The target is an anti-sigma factor antagonist from Streptosporangiaceae: METFRMAAQHSDGSVLVTITGELDIATRPELCDYVDRLLRPRPGTLVLDLSEVTFMDACGLGALIILRRHATERGTRLAICGASSAVSSVISMTGLTPFFPVSPEAAAPFDGPQRRPPPEHVSTGTGGSGLYLIVGGNRFNL

The starting design is a 92-residue minibinder: SSETLIIIFQKDGDKINAYRELIPGKFDAEVNFGDKESLELGEKIASAVREVFKEAGTKKPTPEVIEKLVDKVKEILEKYENSLVTLVFNLN

Structure prediction before any mutation:
């Protein structure tokens, strides 16, 4: 059993959350509760460091989707500054990379010199009603 | 304004889990690295999903349509050891 840990740092209107261990059905409530408390003051940016996440499944990805929704509801920008292979694999295989781009620059306010990360473009709406299936990196329009 | 319904299925050994979530914005995934094994599974699921739409007479993700889709996809995934399947409905 992996130890699940979360830590937060605050800098210049941003909050960095570092997550270690497994993201799944067992840890999702803890993660969501922890981050929701950090979102109450409405920081400008919530930065997730997922580089030490050792395992993630569909429930863990669901947690990231929930966190993105909760941040958006408060006007907080969500950024990911690092992702382990476990995290990046699931995000890539589900086709959700445009919603969770990894931007190492998002950690810059926490590394020393104060610096505003560039604005991130969240999605590029392209034509069509958008009804499709993704399996193993293949897209099937429905 | 616009919303996207995402349903993610994960087959892990004998377990099949389905997770659904509504997210803000329009989502258009660009994927272009698929392997041959995933093509066969994807074609199977795509055909089954289209049949559910045909029987329902709609592609709208009503609760009844979603449950039929979930059941059908889970039925197909029973024959696979490990898989990750994403259904995307841009709602607008």
């Amino acid at each position: 059993m992996e130890t699940f840990r979360m830590a937060a740092q605050h800098s210049d209107g941003s909050v960095l959350v570092t997550i270690t261990g497994e993201l799944d059905i067992a840890t999702r409530p803890e993660l969501c509760d922890y981050v929701d408390r950090l979102l109450r003051p409405r920081p400008g940016t919530l930065v997730l460091d997922l580089s030490e996440v050792t395992f993630m499944d569909a429930c863990g990805l669901g947690a990231l989707i929930i966190l993105r929704r909760h941040a958006t509801e408060r006007g907080t920008r969500l950024a990911i500054c690092g992702a382990s292979s476990a995290v990046s694999s699931v995000i890539s295989m589900t086709g959700l990379t445009p919603f969770f781009p990894v931007s190492p620059e998002a950690a810059a306010p926490f590394d020393g010199p104060q610096r505003r990360p560039p604005p991130e473009h969240v999605s590029t709406g392209t034509g069509g009603s958008g009804l499709y299936l993704i399996v193993g990196g293949n897209r099937f329009n429905l | 304004s616009s919303e996207t319904l995402i349903i993610i299925f994960q087959k892990d050994g004998d377990k099949i889990n389905a997770y659904r979530e509504l997210i803000p914005g329009k989502f258009d995934a660009e994927v272009n690295f698929g392997d041959k094994e995933s093509l066969e599974l994807g074609e199977k699921i795509a055909s089954a999903v289209r049949e559910v739409f045909k029987e329902a007479g709609t592609k709208k993700p009503t609760p009844e349509v979603i449950e039929k889709l979930v059941d059908k996809v889970k039925e197909i995934l029973e024959k696979y050891e490990n898989s990750l399947v994403t259904l995307v409905f841009n709602l607008n």

The site on the target has two parts. A helical face presents nonpolar L61, I65, L96 and F99 alongside charged R28, D57 and R69. A stretch of strands and loops from G130 to L142 offers backbone hydrogen bonds and more nonpolar side chains. All structures and changes in binding here are predicted, not measured.

## Trial 1: I23->E and F33->Y

Problem: The starting design has no reliable placement on the target, so its I23 and F33 have no assignable contacts. Do the binder mutations I23->E, in strand 2, and F33->Y, in a loop, leave predicted binding unchanged?

Solution: No, it goes down, and the starting design remains the current lead. The variant cannot be placed either, so contacts offer no explanation.

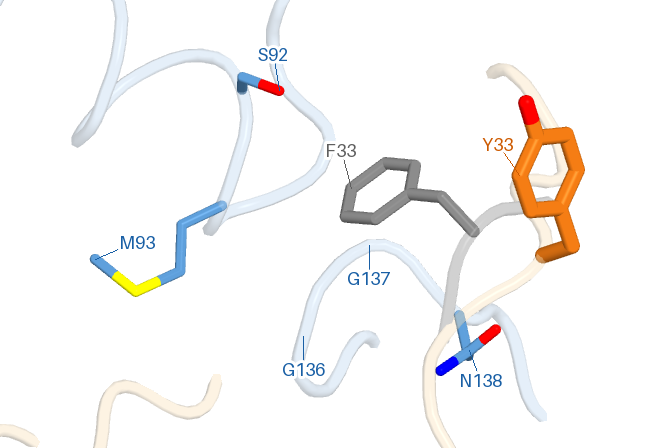
F33->Y, with the old side chain gray, the new one orange and target residues, including M93 and N138, blue. These views use one predicted model apiece and draw its polar contacts as dashes; the discussion ignores those that don't recur across predictions.

## Trial 2: L84->W

Problem: Binder L84 lies in strand 3, with its partners unknown. Say whether L84->W raises predicted binding.

Solution: It does, and this variant becomes the current lead. The binder now settles into a definite position, with W84 against target D57, A58, V90, M93 and T94. The broad indole ring probably supplies an anchor that leucine is too small to provide.

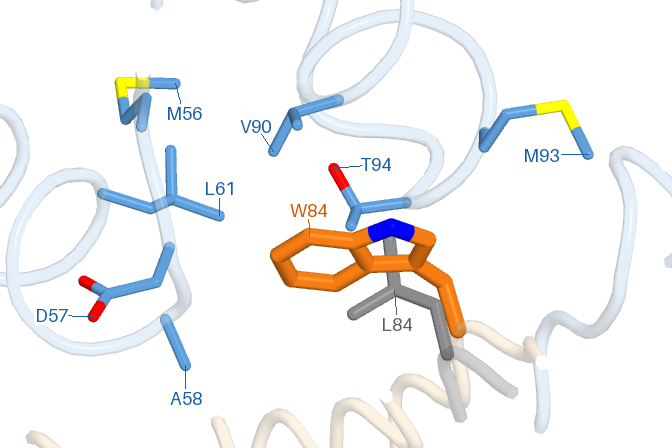
L84->W with target D57, A58, V90, M93 and T94.

## Trial 3: D28->N

Problem: Binder loop residue D28 forms a salt bridge with target R139. Can the D28->N variant out-bind the current lead in the prediction?

Solution: No, it falls short. N28 hydrogen-bonds to target R139, but losing the charge pairing is a plausible cost. Nearby, binder N32 gains a backbone bond to target G137, while binder V31 leaves target I134.

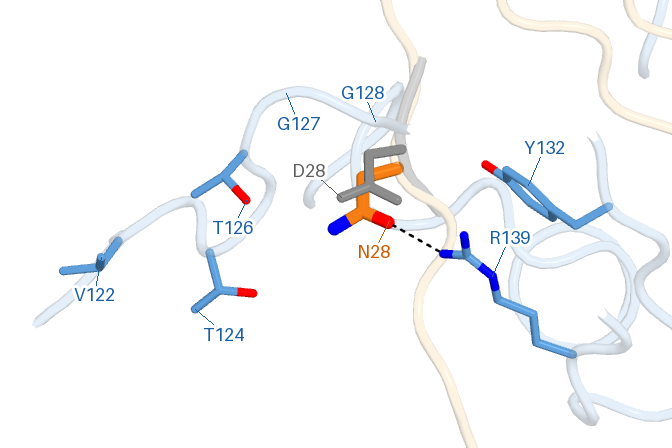
D28->N with target Y132 and R139.

## Trial 4: D28->N and S38->K

Problem: Binder D28 pairs with target R139, and S38, in binder helix 1, rests against target V135. Do D28->N and S38->K leave predicted binding unchanged?

Solution: Yes, roughly unchanged, so neither is kept. N28 only grazes the target, while K38 reaches target V135 and G136. Since D28->N alone does worse, the longer lysine appears to offset that loss.

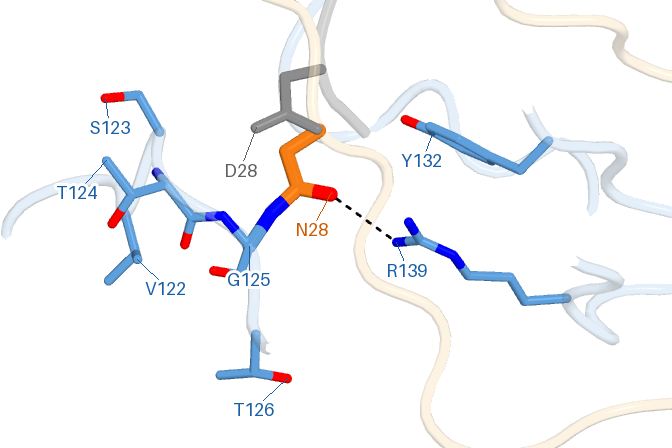
D28->N with target T124, Y132 and R139.

## Trial 5: A46->Y

Problem: In binder helix 1, A46 lies just within reach of target L133, F140 and L142. Say whether A46->Y raises predicted binding.

Solution: It doesn't; it lowers it. Y46 meets target F140 and L142, but binder R50 loses target N141 and L142, and binder K59 loses target L131. The bulky ring may displace the end of the target chain.

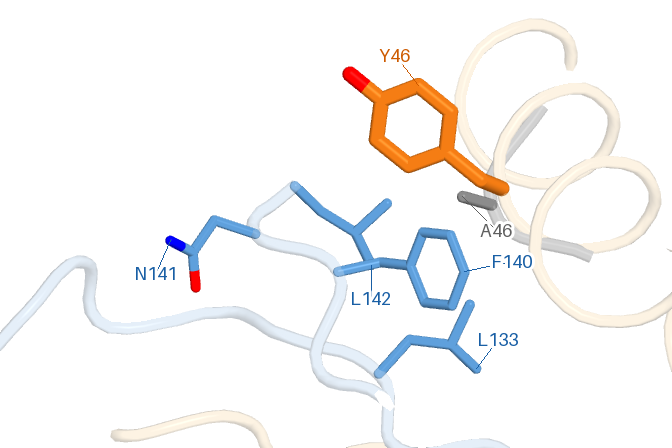
A46->Y with target L133, F140 and L142.

## Trial 6: Q10->L and N90->E

Problem: Q10, in binder strand 1, contacts target D57 and hydrogen-bonds to the backbone of target A58. N90, in binder strand 3, pairs backbones with target G130. Is the variant with Q10->L and N90->E predicted to out-bind the current lead?

Solution: Yes, by a wide margin, and both mutations carry forward. L10 lies against target A58 and L61, and binder I8 shifts from target L61 to I65 and L96. E90 keeps the backbone bond. A better nonpolar fit on the helical face is the likely reason, though neither mutation is tested alone.

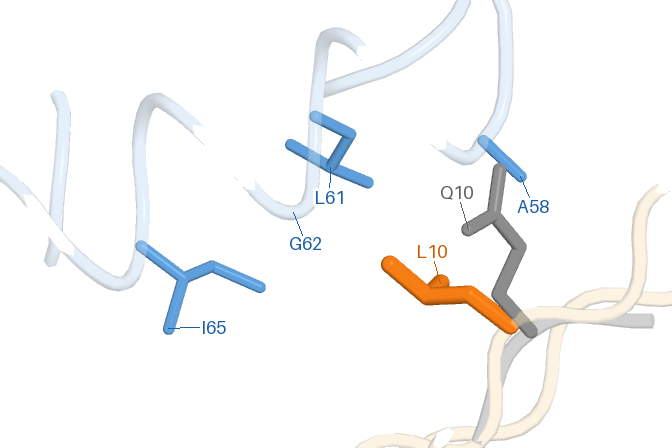
Q10->L with target A58, L61 and I65, the old binder overlaid on the new pose.

## Trial 7: D12->M and E43->I

Problem: D12, in binder strand 1, touches target A58 and sits near the like-charged target D57. E43, in binder helix 1, contacts target F140. Do D12->M and E43->I leave predicted binding unchanged?

Solution: No, it drops sharply. M12 touches target A58 and C59, and I43 keeps target F140. Binder E21 trades target I65 for a salt bridge to R68, and binder K59 loses target L131. These shifts do not readily explain so large a fall.

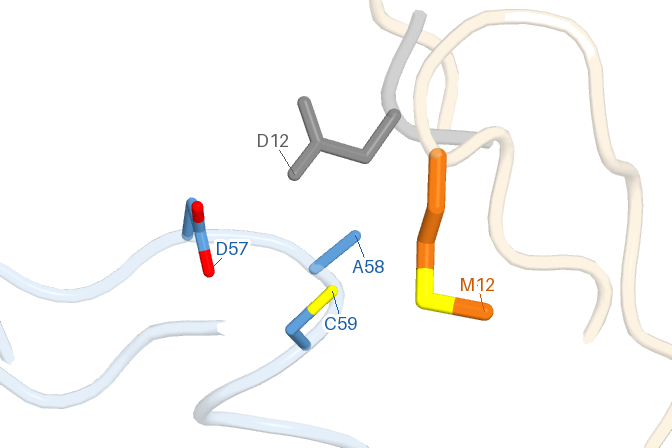
D12->M with target D57, A58 and C59.

## Trial 8: D35->P and G42->A

Problem: The backbone of binder loop residue D35 hydrogen-bonds to target G136 and N138. G42, in binder helix 1, skims target L133, V135 and F140. Say whether D35->P with G42->A raises predicted binding.

Solution: It doesn't; it lowers it greatly. A42 meets target V135 and F140, but P35 loses both bonds. Proline has no amide hydrogen and restricts the backbone, which may spoil this loop, although the added methyl at 42 could also contribute.

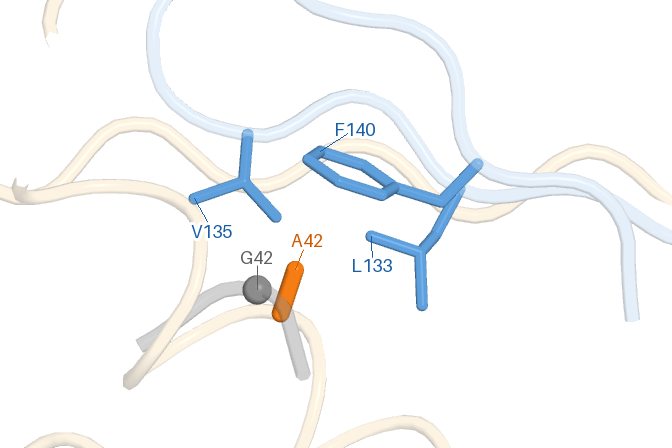
G42->A with target L133, V135 and F140.

## Trial 9: W84->I and T86->K

Problem: Binder W84 nestles among target D57, A58, V90, M93 and T94. Its strand neighbor T86 bonds to the backbones of target T94 and I134. Can the variant with W84->I and T86->K out-bind the current lead in the model?

Solution: No, it falls far short, and the binder no longer has a dependable placement. Removing the large ring may undo the anchor, and a long, charged lysine may fit poorly at 86. The two effects cannot be separated.

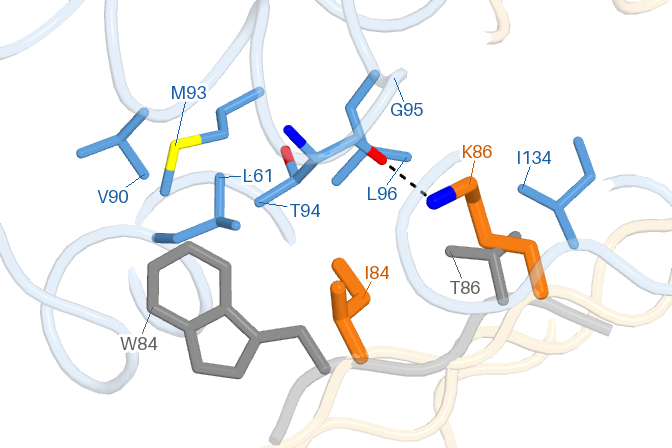
W84->I and T86->K with target V90, M93, T94 and I134.

## Trial 10: D12->A and D35->G

Problem: Binder D12 touches target A58 near D57, and binder D35 bonds to target G136 and N138. Do D12->A and D35->G leave predicted binding unchanged?

Solution: No, it goes down. Both smaller residues make only faint contact, and the backbone bonds at 35 disappear. Glycine may loosen the loop enough to outweigh any relief of charge repulsion at 12.

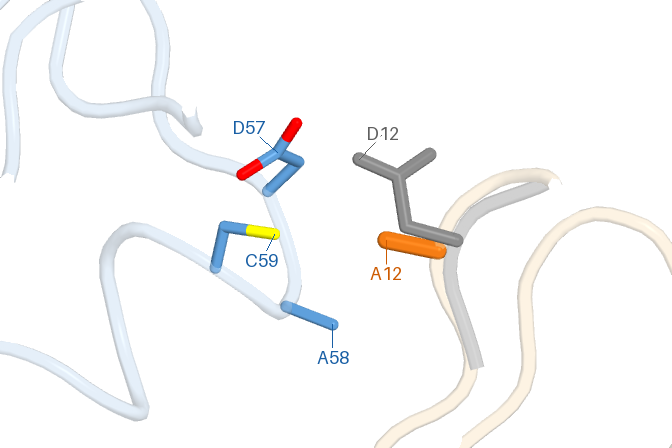
D12->A with target D57, A58 and C59.

## Trial 11: G42->V and E90->Y

Problem: Binder G42 hardly meets target L133, V135 and F140, while binder E90 pairs backbones with target G130. Say whether G42->V with E90->Y raises predicted binding.

Solution: It doesn't; it lowers it steeply. V42 contacts target L133 and F140, and Y90 adds target G128, S129 and Y132. However, binder D35 loses its bond to target G136, and binder A29 loses packing against target Y132 and I134. Added bulk at either position may disturb the fit along the target's strands.

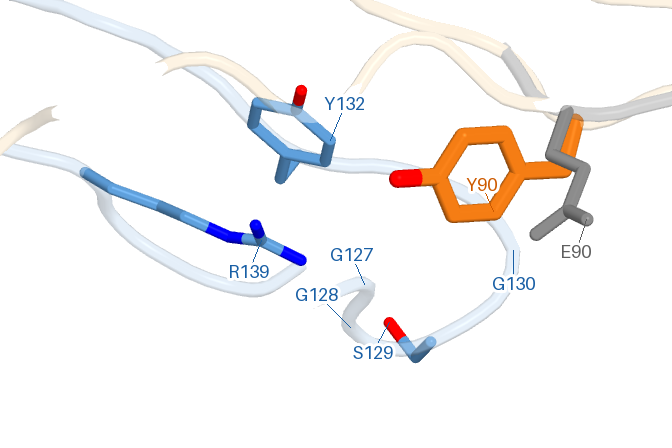
E90->Y with target G128, S129, G130 and Y132.

## Trial 12: D12->E and S38->K

Problem: Binder D12 sits against target A58, close to D57, and binder S38 touches target V135. Is the variant with D12->E and S38->K expected to out-bind the current lead?

Solution: Yes, and it becomes the current lead. E12 forms a salt bridge with target R28 and contacts A58 and C59, while K38 spans target V135 and G136. Glutamate's extra carbon seems to bring the acid within reach of an opposite charge, though lysine may share the credit.

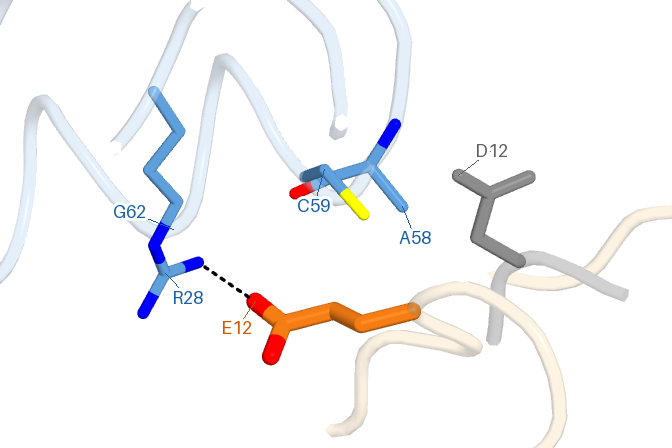
D12->E with target R28, A58 and C59, the old binder overlaid on the new pose.

## Trial 13: D28->N and V49->I

Problem: Binder D28 now touches target G127 and bonds to its backbone. V49, in binder helix 1, contacts target L142. Do D28->N and V49->I leave predicted binding unchanged?

Solution: No, it goes up, and both are kept. N28 merely brushes target P98, and I49 still meets target L142. Isoleucine may fill that space better, and D28->N may cost less with no salt bridge left to break. The contacts do not settle the cause.

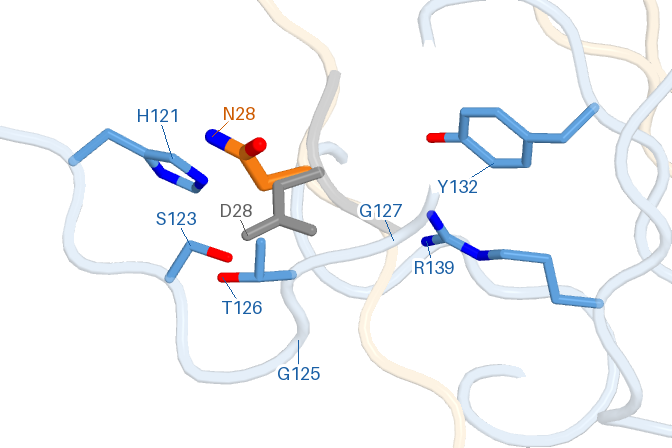
D28->N with target G127, Y132 and R139.

## Trial 14: E21->L and K59->M

Problem: E21, in binder strand 2, contacts target I65 and F99 and forms a salt bridge with R69. Binder loop residue K59 touches target L131 and bonds to the backbone of target L142. Say whether E21->L with K59->M raises predicted binding.

Solution: It doesn't; it lowers it greatly. L21 retains only target F99, and M59 scarcely reaches the old partners. Neither nonpolar side chain can replace the lost polar interaction, which probably explains the pair's cost.

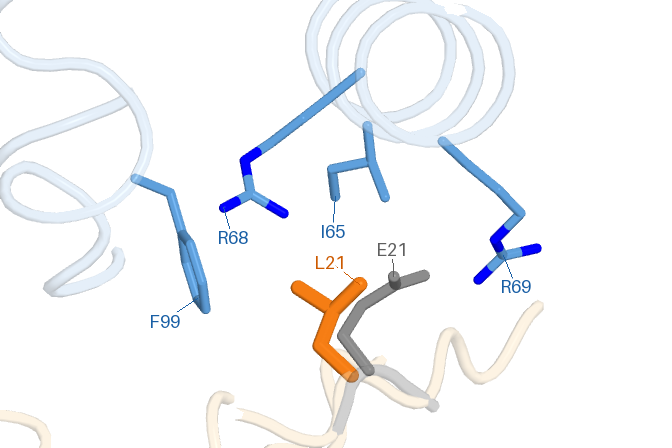
E21->L with target I65, R69 and F99.

## Trial 15: T86->I

Problem: Binder T86 bonds to the backbone of target T94 through its hydroxyl and pairs backbones with target I134. Can the T86->I variant out-bind the current lead in the prediction?

Solution: No, it falls short. I86 keeps the backbone pairing and contacts target L96 and I134, but it has no hydroxyl. That lost bond likely matters, along with packing lost elsewhere against target L133, V135 and F140.

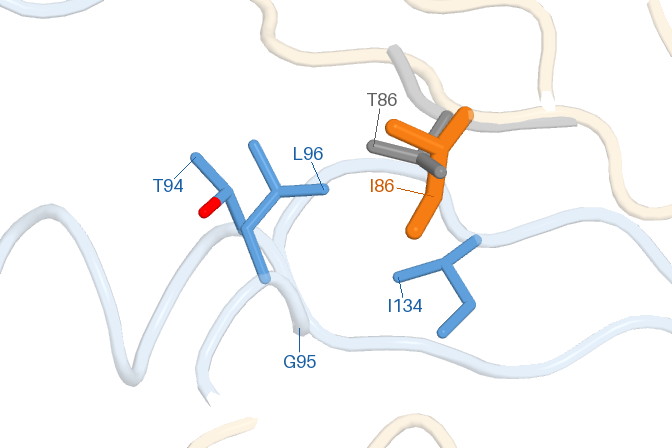
T86->I with target T94, L96 and I134.

## Trial 16: Y19->I and N28->K

Problem: Y19, in binder strand 2, hydrogen-bonds to target R28 and covers target G62, I65 and I66. Binder N28 grazes target P98. Do Y19->I and N28->K leave predicted binding unchanged?

Solution: No, it goes down. I19 keeps only target I65, and K28 stays at the fringe. Losing tyrosine's ring and hydroxyl is the likelier cause, though it is not isolated.

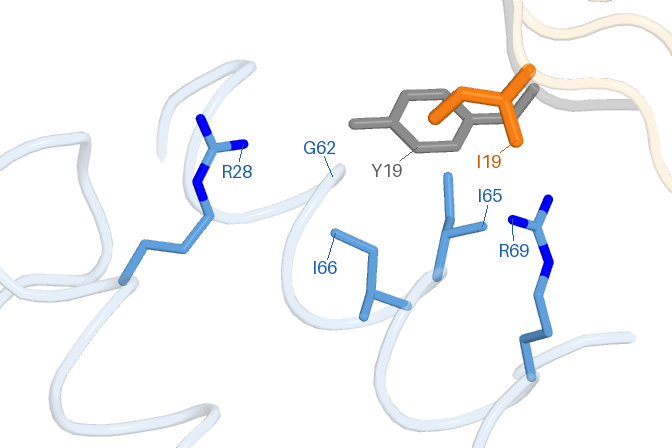
Y19->I with target R28, G62, I65 and I66.

## What the predictions favor

The best design carries Q10->L, D12->E, D28->N, S38->K, V49->I, L84->W and N90->E, and is predicted to bind far better than the start: SSETLIIIFLKEGDKINAYRELIPGKFNAEVNFGDKEKLELGEKIASAIREVFKEAGTKKPTPEVIEKLVDKVKEILEKYENSWVTLVFELN

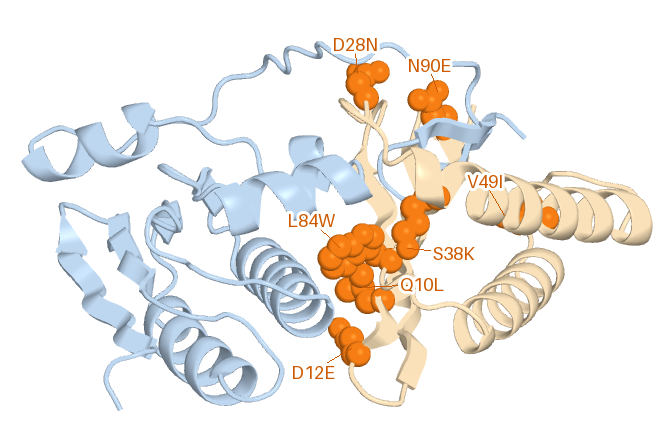
The final complex, with the target pale blue, the binder pale orange and side chains that differ from the start as orange spheres.

On the helical face, the predictions favor a large aromatic at binder position 84 and threonine's small hydroxyl-bearing side chain at 86, each supported by a single mutation. Paired mutations suggest a nonpolar residue at 10, tyrosine at 19, and glutamates at 12 and 21 to meet target R28 and R69.

Along the target's strands, the favored design makes backbone bonds through binder positions 35, 86, 88 and 90. It places a nonpolar side chain at 49 against target L142, with lysines at binder positions 38 and 59.

The predictions argue against tyrosine at binder position 46 and, less certainly because the mutations come in pairs, against enlarging G42, putting proline or glycine at 35, or making 12, 21, 43 and 59 nonpolar. Extra local contact tends not to pay when it costs existing hydrogen bonds or salt bridges.